Q: The target is a DUF4177 domain-containing protein from Cystobacterineae: MAPRRFEYRLVQSQEGRVTFVNGHWAGRVPIEEASRSTKPFESCLSVVDWLQTEGQQGWELVSATVEAAGGQNLTRLYLKRELG

The starting binder is an antibody Fv, numbered sequentially along each chain: VH: EVQLVQSGAEVKKPGSSVKVSCKASGYTFTALAISWVRQAPGQGLEWMGVIVTFLGLINYAQKFQGRVTITADESTSTAYMELSSLRSEDTAVYYCARVPVSPDMEDTYWGQGTLVTVSS VL: NFMLTQPHSVSESPGKTVTISCTRSSGSVELFYVQWYQQRPGSAPTTVIYENNKRSSGVPDRFSGSIDSSSNSASLTISGLKTEDEADYYCQSSDFLLWTAVFGGGTKLTVL

The two are predicted to dock like this:
Amino acid sequence: MAPRRFEYRLVQSQEGRVTFVNGHWAGRVPIEEASRSTKPFESCLSVVDWLQTEGQQGWELVSATVEAAGGQNLTRLYLKRELG
Amino acid sequence: EVQLVQSGAEVKKPGSSVKVSCKASGYTFTALAISWVRQAPGQGLEWMGVIVTFLGLINYAQKFQGRVTITADESTSTAYMELSSLRSEDTAVYYCARVPVSPDMEDTYWGQGTLVTVSS
Amino acid sequence: NFMLTQPHSVSESPGKTVTISCTRSSGSVELFYVQWYQQRPGSAPTTVIYENNKRSSGVPDRFSGSIDSSSNSASLTISGLKTEDEADYYCQSSDFLLWTAVFGGGTKLTVL
Repeated sequence: MAPRRFEYRLVQSQEGRVTFVNGHWAGRVPIEEASRSTKPFESCLSVVDWLQTEGQQGWELVSATVEAAGGQNLTRLYLKRELG
Repeated sequence: EVQLVQSGAEVKKPGSSVKVSCKASGYTFTALAISWVRQAPGQGLEWMGVIVTFLGLINYAQKFQGRVTITADESTSTAYMELSSLRSEDTAVYYCARVPVSPDMEDTYWGQGTLVTVSS
Repeated sequence: NFMLTQPHSVSESPGKTVTISCTRSSGSVELFYVQWYQQRPGSAPTTVIYENNKRSSGVPDRFSGSIDSSSNSASLTISGLKTEDEADYYCQSSDFLLWTAVFGGGTKLTVL
């Protein structure tokens, strides 16, 4: 039997919002515009909304970790999707 | 276009500190991640840390944790790296570099380097 | 934490092709972008390749980058070698979730 195969996705969230997916900015406005805003994460989906959307595409949350970095909490989300 | 201009060379005594500046121009400073990288004579590039102001992020290589402080002043578009408790092994050229915060950004701009000599 | 391992030196004749390897010790090379920098003696480094295989502005087509998942490595390939390509070459990769970076040890390219 061939082994089941998966693809993985690494996700960063800050202040309850998804900011980066595999290193790609996830906000709905360009990162340069967001960087000039007093609310830089406002165009990013909430983690819950993001997970609902990606779950419709077959992505499953595997694990989440929370780390402190520079006075902020960063959440890392690890997702997988089966190939095939 | 982003240009990175660093402060001039310094000669320091062991046990002292050095603060190197890196002035960015041409683009919004807050959209930049500024890395600090050093190179001792005849040696390779060594990452020291990064600051990303709009994300509220500062992170240091473990080797330098406790001795390095990276800061930024958005009003002057200038990043700073301060290294304390200098030793002769800290003699190196110190570079700032603009690094991408997102893919499709070119990782192309290095400062000219700042030689720091720690005399015995 | 991870390491990037490069050969200490490589050499080849003008007009030939050389490949410089960069092996990642842990974590998948597919998940984190690799950059390549060129440094000539007495100069600041300059970017040659970013995001695994994209050439920086002004870099000749004879420079190319690739990754190989089976060996967990990146490669810089320089075809049509010229004496001006003689330099030190560094690979670099980042952990974008921890905002850390690692450089390879560097490879001295000699064009003989």

Where do they meet?

A: The site spans target strands bearing Leu10, Gln12, Gln14 and Phe20, a loop around His24, and a helix bearing Ile31, Glu32, Ser35 and Arg36. All structures and effects of edits here are computed predictions, not measurements.

Q: Does changing heavy tyrosine 27 to histidine and heavy phenylalanine 54 to tyrosine favour binding?

A: It strongly disfavours predicted binding. In the parent sequence, heavy Tyr27 rests against target Glu32, and heavy Phe54 against target Ile31 and Ser35. The mutant has no reliable placement, and neither edit can be blamed alone.

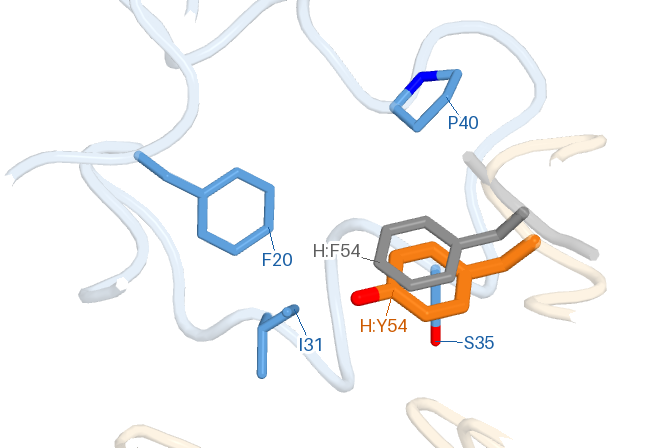
Heavy phenylalanine 54 to tyrosine, with the old side chain gray, the new one orange, and target Phe20, Ile31, Ser35 and Pro40 blue. The close-ups each come from a single predicted structure, whose polar contacts are dashed; the discussion ignores those that don't recur across predictions.

Q: With heavy phenylalanine 54 to glutamine and light tryptophan 99 to leucine, does the antibody hold on as well?

A: No, its predicted hold is far weaker, and its position uncertain. Heavy Phe54's ring leaves the target helix, while leucine cannot make light Trp99's hydrogen bond to target Gln12 and offers target Phe20 less surface. Either loss could matter.

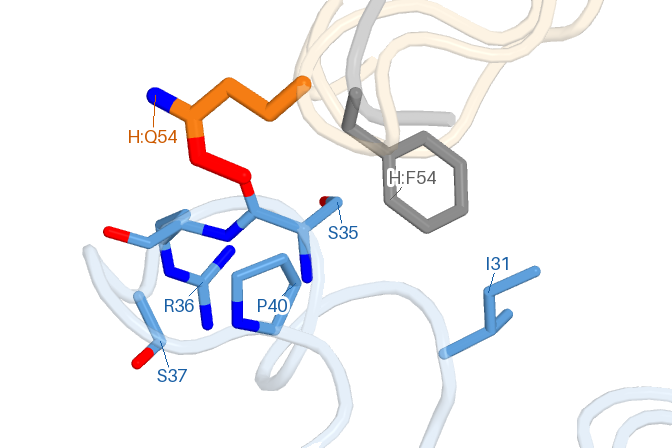
Heavy phenylalanine 54 to glutamine, near target Ile31, Ser35 and Arg36.

Q: Does light tyrosine 33 to serine make a poorer binder?

A: No, an equivalent one is predicted. The hydrogen bond to target His24 disappears and serine finds no lasting partner, suggesting that bond is dispensable. The parent sequence stays.

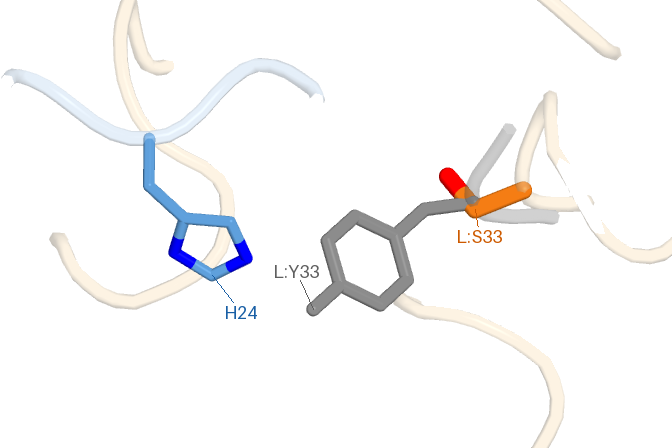
Light tyrosine 33 to serine, beside target His24.

Q: Is the light leucine 98 to isoleucine mutant worse at binding?

A: No, it is modelled as equivalent and is not kept. Leucine grazes target Arg76, whereas isoleucine lies against target Glu67. Losses elsewhere, including heavy Ser102's hydrogen bond to target Trp25, may offset that gain.

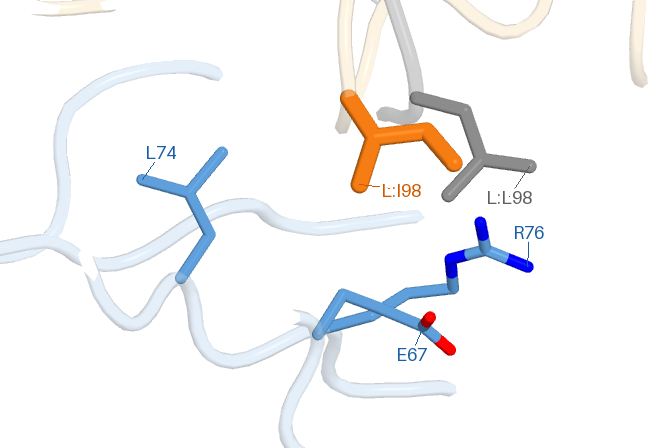
Light leucine 98 to isoleucine, with target Glu67, Leu74 and Arg76.

Q: Does heavy leucine 57 to serine favour or disfavour binding?

A: It disfavours predicted binding. Leucine nestles against target Ala69 and Leu74, while small, polar serine only skims the area, probably covering this hydrophobic patch poorly. Hydrogen bonds to target Ser35 and Arg36 also go.

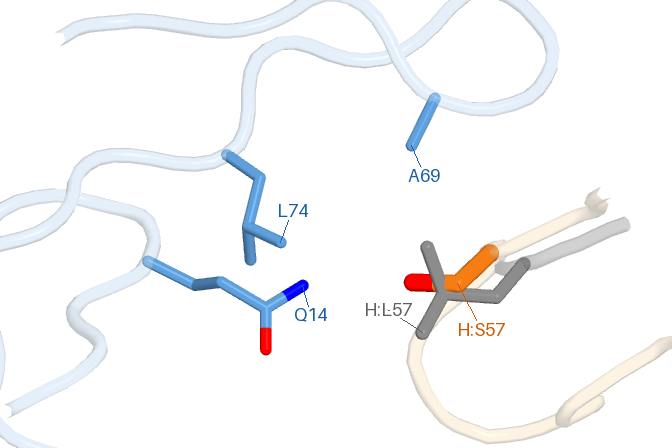
Heavy leucine 57 to serine, with target Gln14, Ala69 and Leu74.

Q: Is the hold as good with heavy leucine 55 to glutamine and heavy methionine 105 to tyrosine?

A: No, it is predicted to be far weaker, with no dependable arrangement. Heavy Leu55 normally meets target Phe20 and Phe41, while heavy Met105 brushes target Glu32. A polar amide may suit those rings badly, though the bulky tyrosine could contribute.

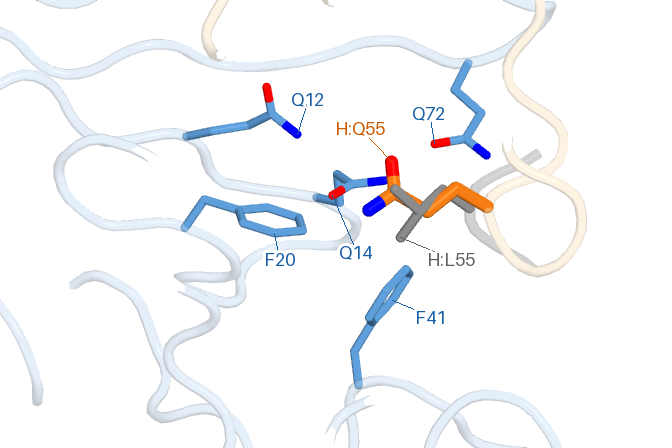
Heavy leucine 55 to glutamine, with target Gln14, Phe20 and Phe41.

Q: Do heavy valine 101 to tryptophan and heavy methionine 105 to asparagine give a poorer binder?

A: No, the prediction is about level, and neither is kept. Valine's packing against target Ile31 gives way to tryptophan's glancing contact with target Phe20 and Gly23, and asparagine has no steady partner. New packing by light Leu98 may compensate.

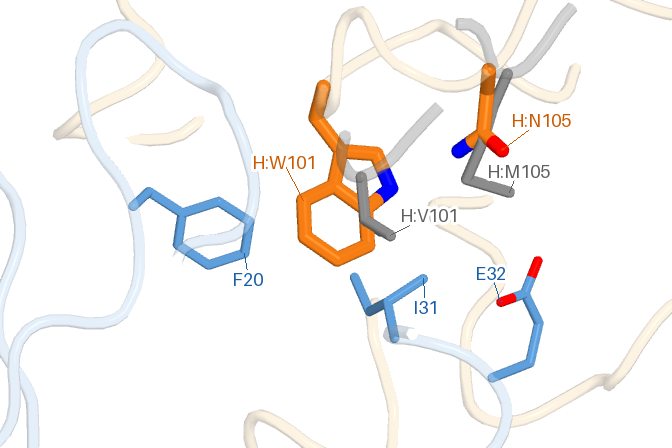
Heavy valine 101 to tryptophan and methionine 105 to asparagine, with target Phe20, Ile31 and Glu32.

Q: Is binding worse with heavy threonine 28 to tyrosine?

A: No, it is computed to be equivalent. The hydrogen bond to target Arg36 goes, but the ring still leans on that arginine, which apparently suffices. The parent sequence is unchanged.

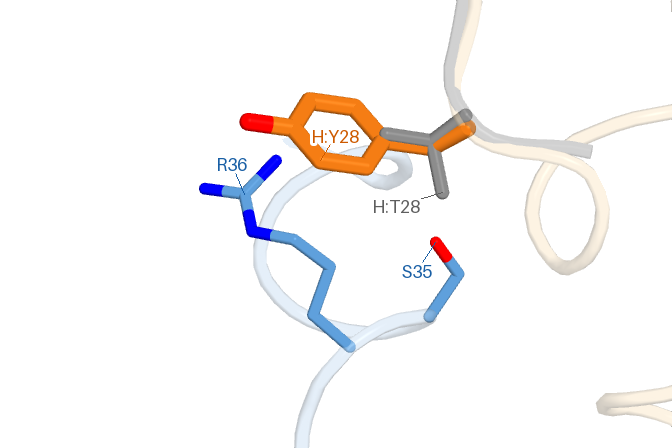
Heavy threonine 28 to tyrosine, with target Ser35 and Arg36.

Q: Does heavy leucine 57 to isoleucine favour binding?

A: It favours predicted binding and joins the parent sequence. Isoleucine touches target Ala69 and Leu74 more lightly than leucine, so the contacts do not explain the gain. Given serine's result, this position seems to prefer a hydrophobic side chain, with shape also mattering.

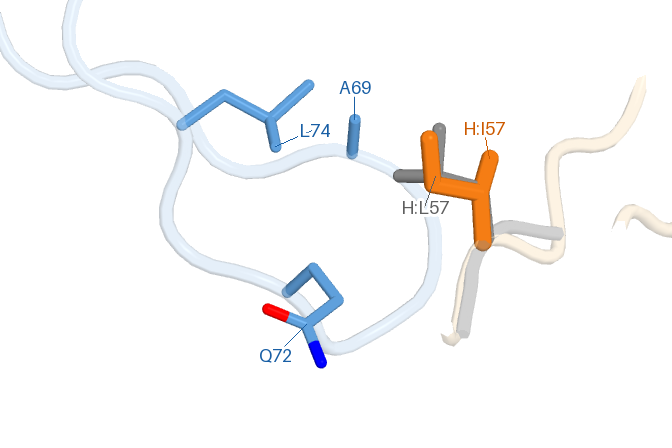
Heavy leucine 57 to isoleucine, with target Ala69, Gln72 and Leu74.

Q: Does the antibody hold on as well with heavy leucine 55 to histidine and heavy glycine 56 to asparagine?

A: No, it is expected to hold far less well and cannot be placed confidently. Histidine replaces the hydrophobic partner of target Phe20 and Phe41, while asparagine may restrict the loop where glycine skirts target Gln72. Their effects cannot be separated.

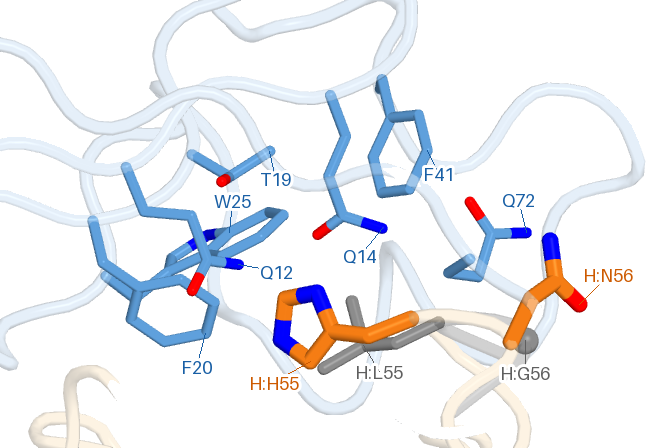
Heavy leucine 55 to histidine and glycine 56 to asparagine, overlaid on the parent's pose, with target Phe20, Phe41 and Gln72.

Q: Is the heavy leucine 32 to tyrosine mutant a poorer binder?

A: No, it is a better predicted binder and becomes the parent sequence. Leucine has no steady contact, whereas tyrosine just reaches target Glu32. The benefit may be indirect: heavy Thr28 shifts its packing from target Arg36 to Glu32, and heavy Val101 from target Ile31 to Phe20.

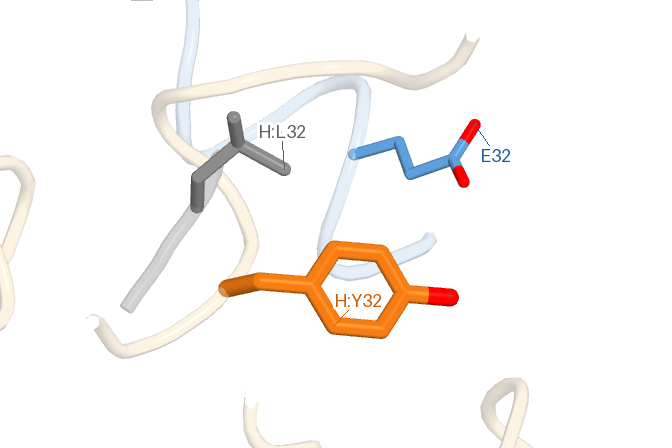
Heavy leucine 32 to tyrosine, beside target Glu32.

Q: Does heavy threonine 30 to serine worsen binding?

A: No, modelled binding is equivalent, and threonine stays. Serine loses the packing against target Ser35 but still hydrogen-bonds to its backbone and side chain, suggesting the hydroxyl matters more than the methyl.

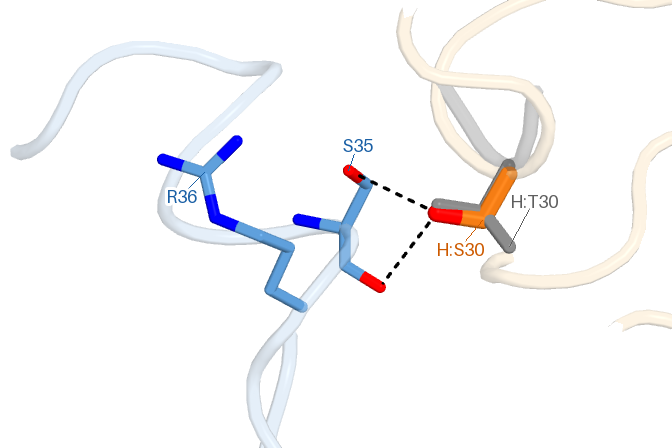
Heavy threonine 30 to serine, with target Ser35 and Arg36.

Q: Does pairing heavy threonine 30 to serine with heavy tyrosine 32 to asparagine favour binding?

A: It disfavours predicted binding. Serine now misses the backbone of target Ser35, asparagine loses touch with target Glu32, and heavy Ser102's bond to target Trp25 goes. Since serine alone is tolerated, replacing tyrosine is the likelier cause.

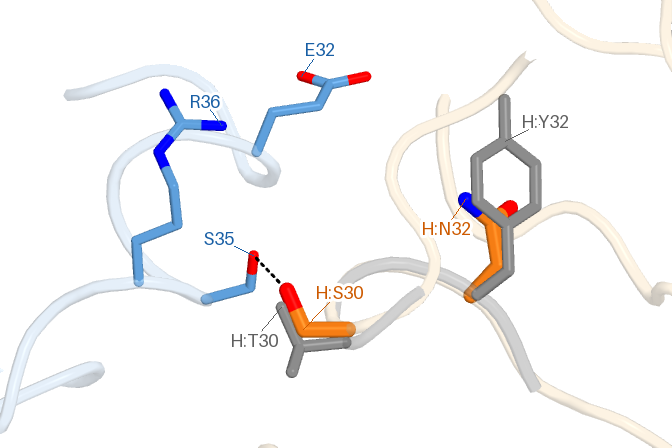
Heavy threonine 30 to serine and tyrosine 32 to asparagine, with target Glu32, Ser35 and Arg36.

Q: With heavy alanine 31 to glycine and light tyrosine 33 to glycine, is the hold as good?

A: Yes, and predicted to be even better, so both enter the parent sequence. Heavy Gly31 trades alanine's packing against target Glu32 for a backbone hydrogen bond to target Ser35, while light Gly33 gives up a faint contact with target His24. A closer fit to the helix may help, but neither edit is isolated.

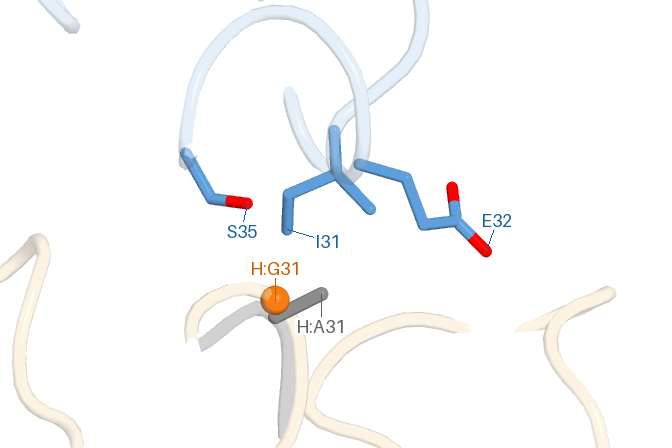
Heavy alanine 31 to glycine, with target Ile31, Glu32 and Ser35.

Q: Do heavy leucine 55 to alanine and light leucine 97 to tyrosine make a poorer binder?

A: Yes, a poorer one is predicted. Alanine keeps the backbone bonds to target Gln14 and Gln72 and still meets target Phe41, but no longer reaches Phe20. Tyrosine preserves the contacts with target Leu10 and Arg76. The lost packing is a plausible cause, though unproven in this pair.

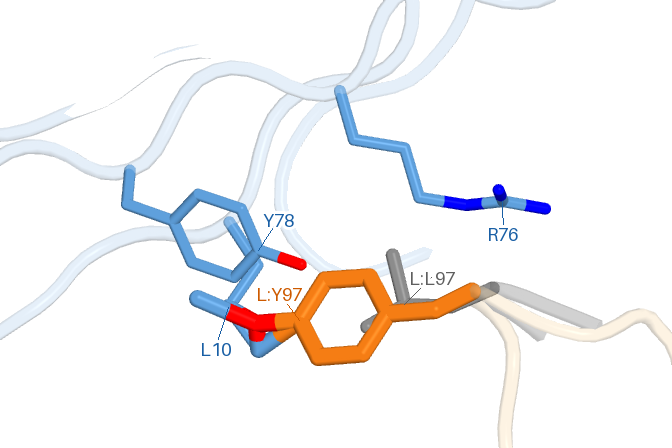
Light leucine 97 to tyrosine, with target Leu10, Arg76 and Tyr78.

Q: Is binding worse with heavy threonine 28 to tyrosine and heavy isoleucine 58 to glutamine?

A: Yes, computed binding is worse. Tyrosine lies against target Ser35 and Arg36 without threonine's hydrogen bond, and heavy Thr30 loses its hold on target Ser35. Glutamine retains the backbone bond to target Gly70. Tyrosine may crowd its neighbour, but it is tolerated in an earlier parent sequence, so glutamine may also be responsible.

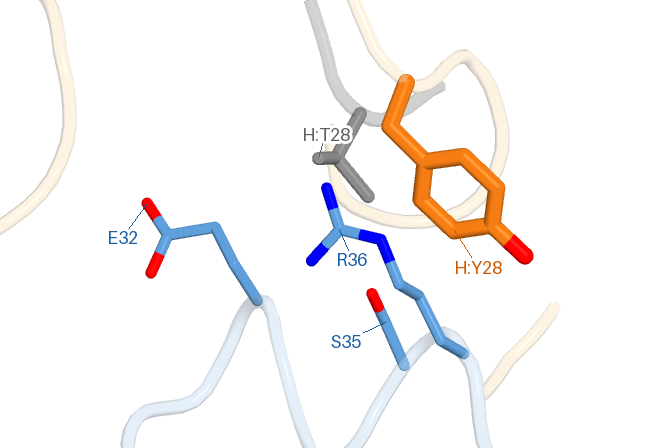
Heavy threonine 28 to tyrosine, with target Glu32, Ser35 and Arg36.

Q: Which design is best overall?

A: The one combining heavy leucine 57 to isoleucine, heavy leucine 32 to tyrosine, heavy alanine 31 to glycine and light tyrosine 33 to glycine. It is predicted to bind far better than the start, with a confidently modelled interface.

Its sequence is: VH: EVQLVQSGAEVKKPGSSVKVSCKASGYTFTGYAISWVRQAPGQGLEWMGVIVTFLGIINYAQKFQGRVTITADESTSTAYMELSSLRSEDTAVYYCARVPVSPDMEDTYWGQGTLVTVSS VL: NFMLTQPHSVSESPGKTVTISCTRSSGSVELFGVQWYQQRPGSAPTTVIYENNKRSSGVPDRFSGSIDSSSNSASLTISGLKTEDEADYYCQSSDFLLWTAVFGGGTKLTVL

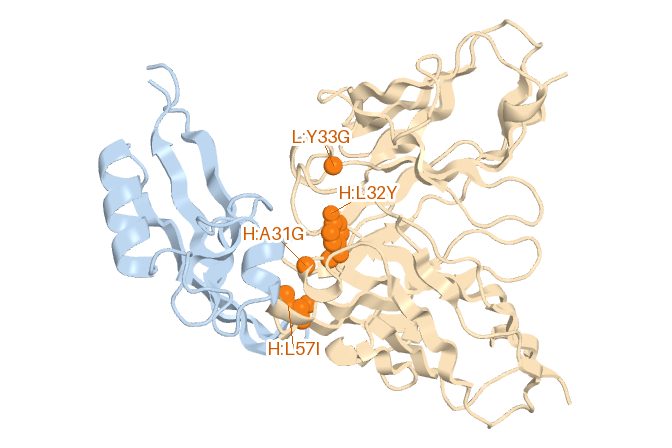
The whole final complex, with the target pale blue, the binder pale orange and side chains that differ from the start as orange spheres.

Q: What does this target want from a binder?

A: The predictions favour hydrophobic cover: heavy Phe54's ring against target Trp25 and Ile31, heavy Leu55 against target Phe20 and Phe41, and light Phe96 and Leu97 over target Leu10. Light Trp99 both covers target Phe20 and hydrogen-bonds to target Gln12.

Along the target helix, they favour a small hydroxyl side chain at heavy 30, tyrosine at heavy 32, and glycine at heavy 31, seen only together with glycine at light 33. Heavy 57 does best with isoleucine. They argue against serine there and asparagine at heavy 32. On the evidence of paired edits only, they also discourage polar or smaller residues at heavy 55 and replacing heavy Phe54 or light Trp99.